Client: What is the target?

Consultant: It is a secretion system C-terminal sorting domain-containing protein from Candidatus Marinimicrobia, or possibly one domain of it.

Client: The target sequence is: MAENYALDPAYPNPFNVPFTLPFSLNESMHVTVDLFTLNGRKLMTVVDYDFGTGNHELMVNTDNLASDLYVVRTVINGHPNLQKVVLLK

The starting antibody Fv is: VH: EVQLVESGGDLVKPGGSLKLSCAASRFTFSNYWMSWVRQTPDKRLEWVATITSRGGATYYPDSVKGRFTISRDNAKNTLYLQMSSLRSEDTAMYYCARDEDTPMDYWGQGTSVTVSS VL: DVVMTQTPLSLPVSLGDQASISCRSSQSLLHDVGFTYLHWYLQKPGQSPKVLMYKASNRFSGVSDRFSGSGSGTDFTLKISRVEAEDLGVYFCSQHSVVYATFGAGTKLELK

Here is the predicted structure of the unmutated complex.
Amino acid sequence: MAENYALDPAYPNPFNVPFTLPFSLNESMHVTVDLFTLNGRKLMTVVDYDFGTGNHELMVNTDNLASDLYVVRTVINGHPNLQKVVLLK
Amino acid sequence: EVQLVESGGDLVKPGGSLKLSCAASRFTFSNYWMSWVRQTPDKRLEWVATITSRGGATYYPDSVKGRFTISRDNAKNTLYLQMSSLRSEDTAMYYCARDEDTPMDYWGQGTSVTVSS
Amino acid sequence: DVVMTQTPLSLPVSLGDQASISCRSSQSLLHDVGFTYLHWYLQKPGQSPKVLMYKASNRFSGVSDRFSGSGSGTDFTLKISRVEAEDLGVYFCSQHSVVYATFGAGTKLELK
């Protein structure tokens, strides 16, 4: 039901490097963010870190990627969330 | 090619402890989640632990939670599994595996643990 | 707990046969953005498991196009169009998303 966090859509989307991933935490939680191709090949780890209470905005730099559709996996306190992001150079 | 080499398997009495190691090479170890999977004598596969890329979080099934601890040393490209309070049902071949957003794409050769009196 | 049920447990074949292995999960494996977290592994005699197929229908690098995976939701199939000697071994299906993995009991592909 209600969780102690909120994860918002990445923006801008489509993006032309970088994009921002906003989230908010009601208590300290572990957050991982990873970027994948649509077929599931891992491209990078963005963060693997404990974040404190409050609002957070992660900037994700994908300078070495071609225009394409990618998947952002965000795991907050063990709960996975997947989003599609579109790189349009 | 990714290389994973496990070591430290042994014969141990029930209640005993054992620490397994997995040496990783030929990839950027610190970019990947790592897992331990065991294969019991009946050949079934059972996941036993996962650790995130930089060690910020660890995960276990109930069968080993509180008895096993996964850890990693990214400076040494080494994954560990500390096992304690060992039981006969922990007898298995233990594999380390690289864990992407699934699957576990590369596995080591395994190290054998036998828990017997 | 997600239970993975494989059938058959033993599949005797002749070289050149088509083979089909079934895997059923107790819960849907379809997740956000359309990923299906169902994977196939092959363990050849004397070796550790190696990934064969991932996310239901994707062949891992270097895997022959004789292998194909299909299915969605809870029912999945691995097919081998023409069995070769190098295909013999035990096939495992697995559900695995982020922090939780379970495996089927295995299907042994062996010569008649």

Where is the site?

Consultant: It spans strands carrying target Asp34, Phe36, Thr45, Asp48, Arg73 and Leu82, plus loop residues including Asn39 and Lys42. HC and LC mark the binder's heavy and light chains, and numbering is sequential along each chain. All structures and binding effects here are computed, with no experimental check.

Client: HC Tyr59 rests on target Gly78, and LC Tyr37 on target Leu82. Would you expect HC Y59H/LC Y37F to loosen the hold?

Consultant: Yes, it is predicted to loosen, with no reliable pose. The smaller ring or the missing hydroxyl could be responsible.

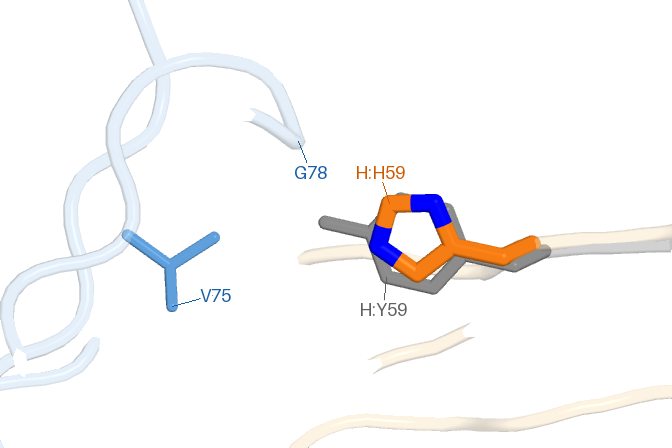
HC Y59H near target Val75 and Gly78, with the old side chain gray, the new one orange and target residues blue. Each close-up shows one of several predicted models, with close polar atoms joined by dashes; the text goes by what most predictions agree on, which may be fewer bonds.

Client: In CDR-H2, HC Arg54 lies against target Asp48 and hydrogen-bonds to it through the backbone, while HC Gly56 bonds to target His30. Summarise the consequence of HC R54L/G56N.

Consultant: Reduced binding is predicted, and the pose is uncertain. Losing a positive charge near Asp48, or glycine's flexibility, may unsettle this loop.

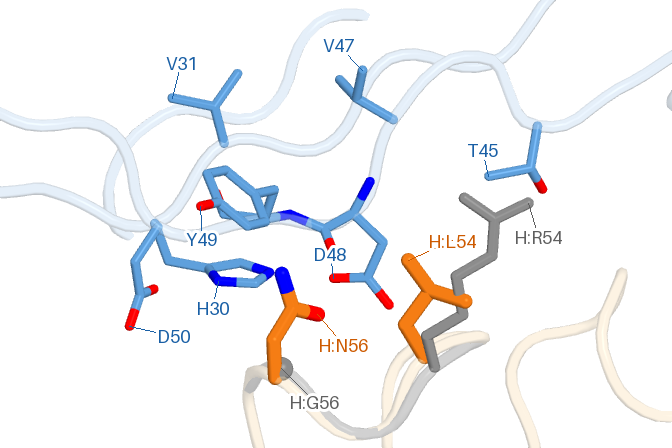
HC R54L/G56N overlaid on the earlier pose, near target His30 and Asp48.

Client: In CDR-H3, HC Glu100 bonds to target Lys42's backbone, while HC Asp101 touches target Phe36 and forms a salt bridge with Arg73. Would HC E100H/D101E bind less well than the running best?

Consultant: Yes, less well in the model, with no dependable placement. One swap removes an acid beside basic residues and the other lengthens one; either could matter.

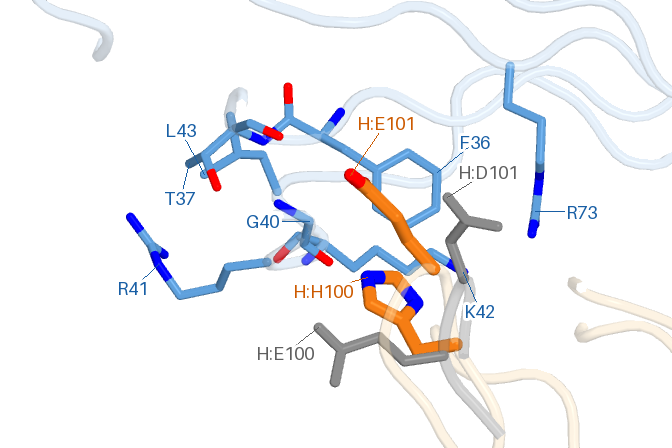
HC E100H/D101E overlaid on the earlier pose, near target Phe36, Lys42 and Arg73.

Client: Describe the change in predicted affinity from HC D101K, which replaces that same partner of target Arg73.

Consultant: Predicted affinity falls, and no clear pose emerges. Lysine is probably repelled by target Arg73 and Lys42.

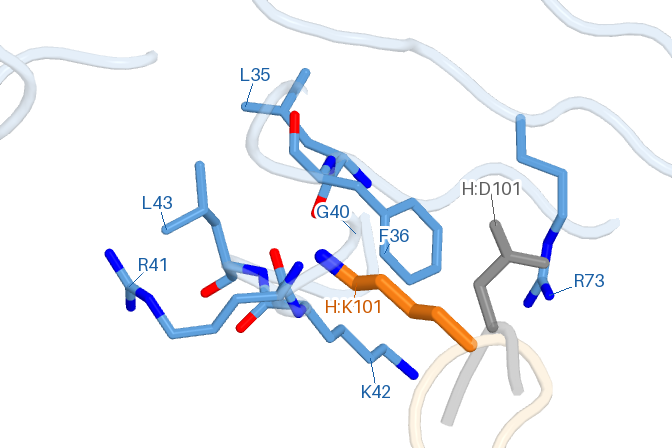
HC D101K overlaid on the earlier pose, near target Phe36, Lys42 and Arg73.

Client: HC Ala57 sits against target His30. Is HC A57N worth it?

Consultant: Probably not; binding is predicted to fall. The placement is unreliable, but a larger, polar side chain may fit poorly there.

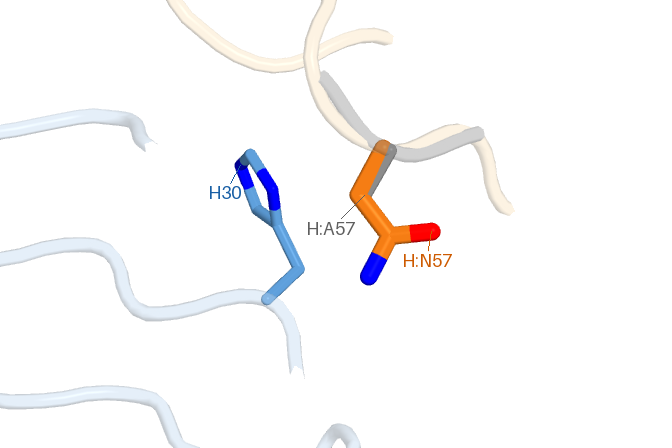
HC A57N beside target His30.

Client: LC Phe35 packs against target Leu38 and Val71, and framework LC Tyr54 grazes target Asn39. What happens to affinity with LC F35L/Y54R?

Consultant: Predicted affinity rises, making this the running best. LC Leu35 only brushes Leu38 and Val71, LC Arg54 hydrogen-bonds to Asn39's backbone, and LC Val33 gains a backbone bond to target Lys84. The added bonds may explain the gain, though neither swap can take sole credit.

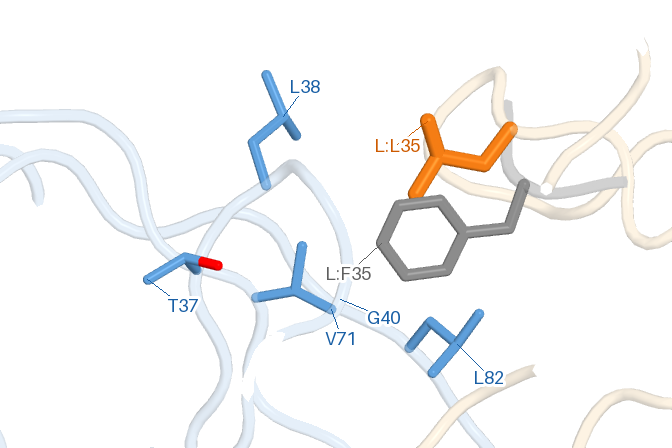
LC F35L near target Leu38, Val71 and Leu82.

Client: HC Asp101 now just contacts target Phe36. Would you expect HC D101W to loosen the hold?

Consultant: No, the predicted hold is about the same, so the running best stays. The large ring covers target Phe36, Gly40, Val71 and Leu82. However, LC Val33 loses its bond to Lys84 and LC Val98 leaves target Arg73 and Pro80, perhaps cancelling the benefit.

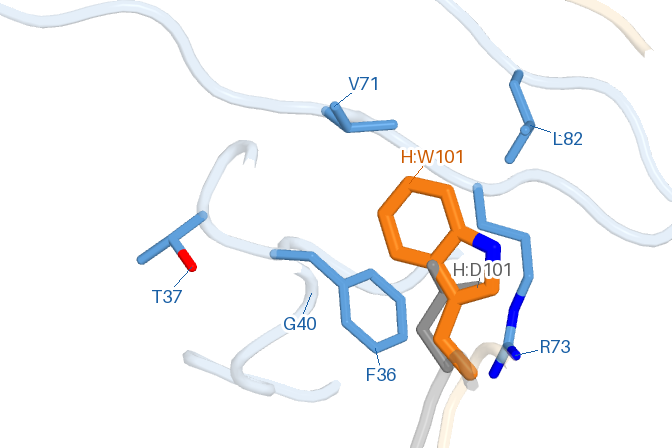
HC D101W among target Phe36, Gly40, Val71 and Leu82.

Client: In the running best, LC Val98 of CDR-L3 touches target Arg73 and Pro80. Summarise the consequence of LC V98Q.

Consultant: Enhanced binding is predicted, and the swap is kept. Glutamine only skims Pro80, while HC Trp33 trades target Arg73 for Val75 and HC Ser53 settles against target Thr45. Glutamine's own contacts do not explain the gain, which may be indirect.

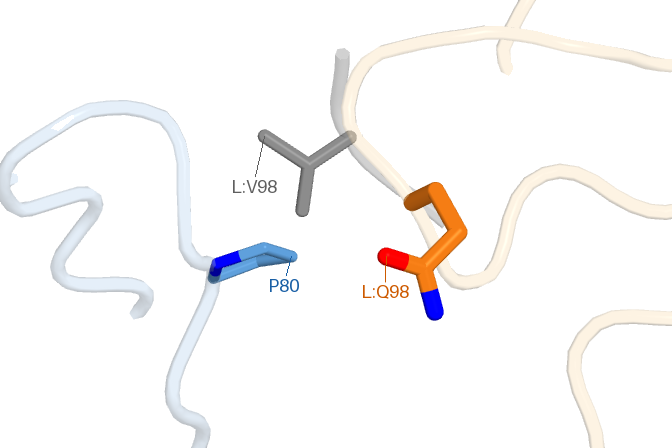
LC V98Q near target Pro80, with the old binder overlaid on the new pose.

Client: HC Asn31 makes a backbone bond to target Lys42, and HC Asp101 now touches target Phe36 and Gly40. Would HC N31D/D101W bind less well than the running best?

Consultant: No, it is predicted to bind far better, and both swaps carry forward. HC Asp31's backbone bonds to target Lys42 and Thr45, and HC Trp101 lies on target Arg73, Val75 and Pro80. HC Glu100 gains a salt bridge and a backbone bond to Arg73, and HC Thr102 bonds to Gly40's backbone.

Plausibly, tryptophan buries surface while Glu100 supplies the charge pairing. Since D101W alone changed little earlier, the gain may depend on Asp31, LC Gln98 or both.

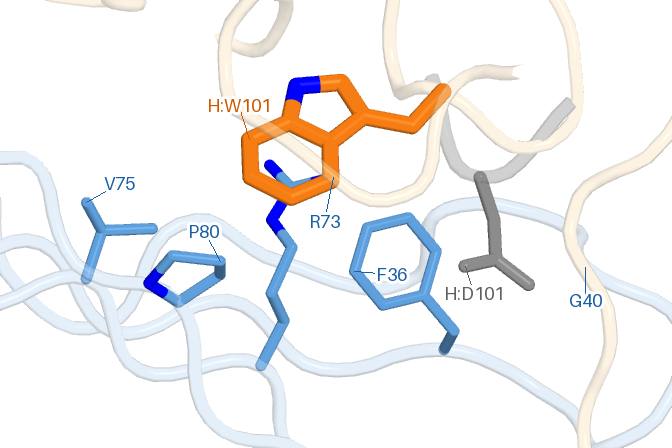
HC D101W near target Arg73, Val75 and Pro80.

Client: HC Glu100 now pairs with both target Lys42 and Arg73, though it sits near the like-charged target Asp34. LC Arg54 bonds to target Asn39. Describe the change from HC E100M/LC R54P.

Consultant: Predicted affinity falls sharply, without a trustworthy pose. Methionine cannot form salt bridges and proline cannot donate a hydrogen bond, so either loss could outweigh any relief near Asp34.

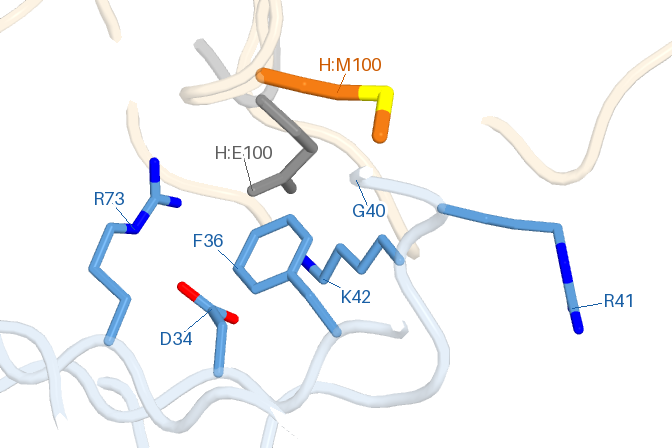
HC E100M near target Asp34, Lys42 and Arg73.

Client: HC Gly55 makes a backbone bond to target Asp48, and LC Gln98 skims target Pro80. Is HC G55K/LC Q98Y worth it?

Consultant: Probably not; a large drop in binding is predicted, with the placement unresolved. Lysine might distort the turn despite complementing Asp48's charge, or tyrosine might crowd the interface.

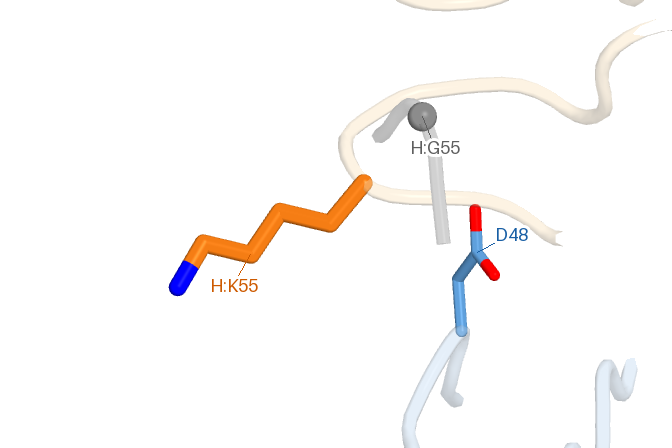
HC G55K beside target Asp48.

Client: HC Trp33 covers target Thr32 and Val75 and hydrogen-bonds to Asp34, while HC Glu100 has its two salt bridges. What happens to affinity with HC W33Y/E100F?

Consultant: Predicted affinity falls steeply, and no firm pose remains. Tyrosine may not reproduce tryptophan's fit. Every variant lacking Glu100 has also fared worse, suggesting the acid matters, although each carried a second swap.

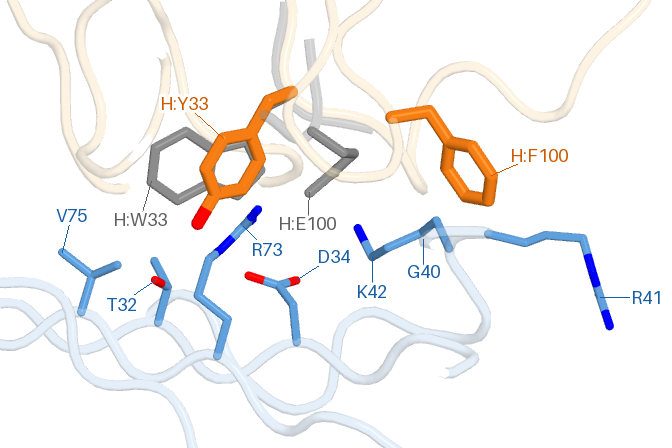
HC W33Y/E100F overlaid on the earlier pose, near target Asp34, Lys42, Arg73 and Val75.

Client: HC Arg54 lies along target Thr45 and Asp48, with a backbone bond to the latter. Would you expect HC R54F to loosen the hold?

Consultant: Yes, the predicted hold loosens greatly, and the pose is doubtful. Together with the earlier leucine variant, this suggests that hydrophobic side chains suit this acidic spot poorly.

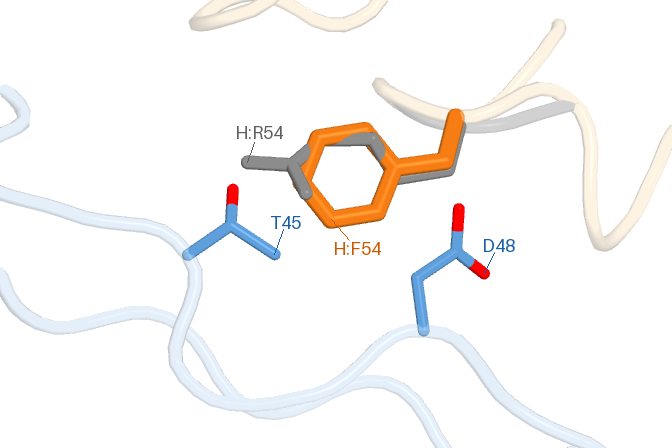
HC R54F near target Thr45 and Asp48.

Client: HC Ser53 hydrogen-bonds to target Thr45 and, through its backbone, Asp48. LC Lys55 bonds to target Leu38's backbone and touches Asn39. Summarise the consequence of HC S53H/LC K55Y.

Consultant: Greatly reduced binding is predicted, with no convincing arrangement. Either ring could disrupt the bonding of the side chain it replaces.

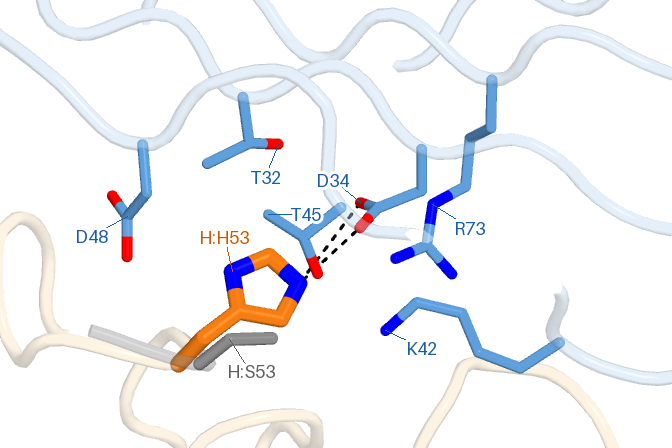
HC S53H near target Thr45 and Asp48.

Client: LC Tyr37 still rests on target Leu82. Would LC Y37V bind less well than the running best?

Consultant: Yes, far less well by prediction. Valine makes no lasting target contact, probably being too short. HC Trp101 picks up Leu82 and Phe36, while HC Gly56 loses a bond to target Asp48, suggesting a wider shift.

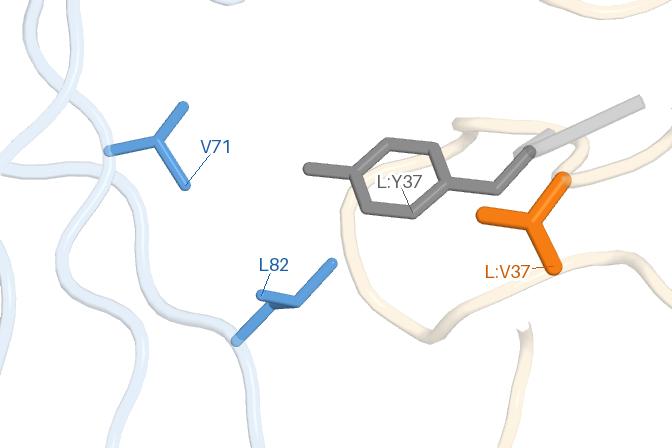
LC Y37V near target Val71 and Leu82.

Client: Which design is best overall?

Consultant: The one from step nine, carrying HC N31D/D101W and LC F35L/Y54R/V98Q. It has a confidently modelled interface and is predicted to bind far better than the start.

Its sequence is: VH: EVQLVESGGDLVKPGGSLKLSCAASRFTFSDYWMSWVRQTPDKRLEWVATITSRGGATYYPDSVKGRFTISRDNAKNTLYLQMSSLRSEDTAMYYCARDEWTPMDYWGQGTSVTVSS VL: DVVMTQTPLSLPVSLGDQASISCRSSQSLLHDVGLTYLHWYLQKPGQSPKVLMRKASNRFSGVSDRFSGSGSGTDFTLKISRVEAEDLGVYFCSQHSQVYATFGAGTKLELK

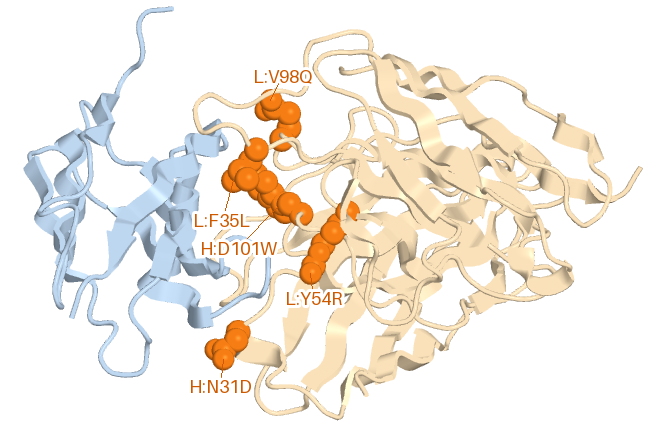
The final complex, with the target pale blue, the binder pale orange and the changed side chains as orange spheres.

Client: So what does this target want from a binder?

Consultant: The predictions favor an acid at HC 100 between target Lys42 and Arg73, flanked by tryptophans at HC 33 and 101 that reach target Val75, with Asp31 accompanying Trp101. Around target His30, Thr45 and Asp48, they favor keeping CDR-H2 intact: small Ser53, basic Arg54, both glycines and Ala57.

On the LC, they favor Leu35 and the long reach of Tyr37 over target Leu82, Arg54 and Lys55 donating bonds to the target's loop backbone, and glutamine over valine at 98.

They disfavor lysine at HC 101, hydrophobic residues at HC 54 and shortening LC Tyr37. Removing HC Glu100's charge or adding bulk at HC 53, 55 or 56 also looks unfavorable, though that evidence comes only from paired swaps.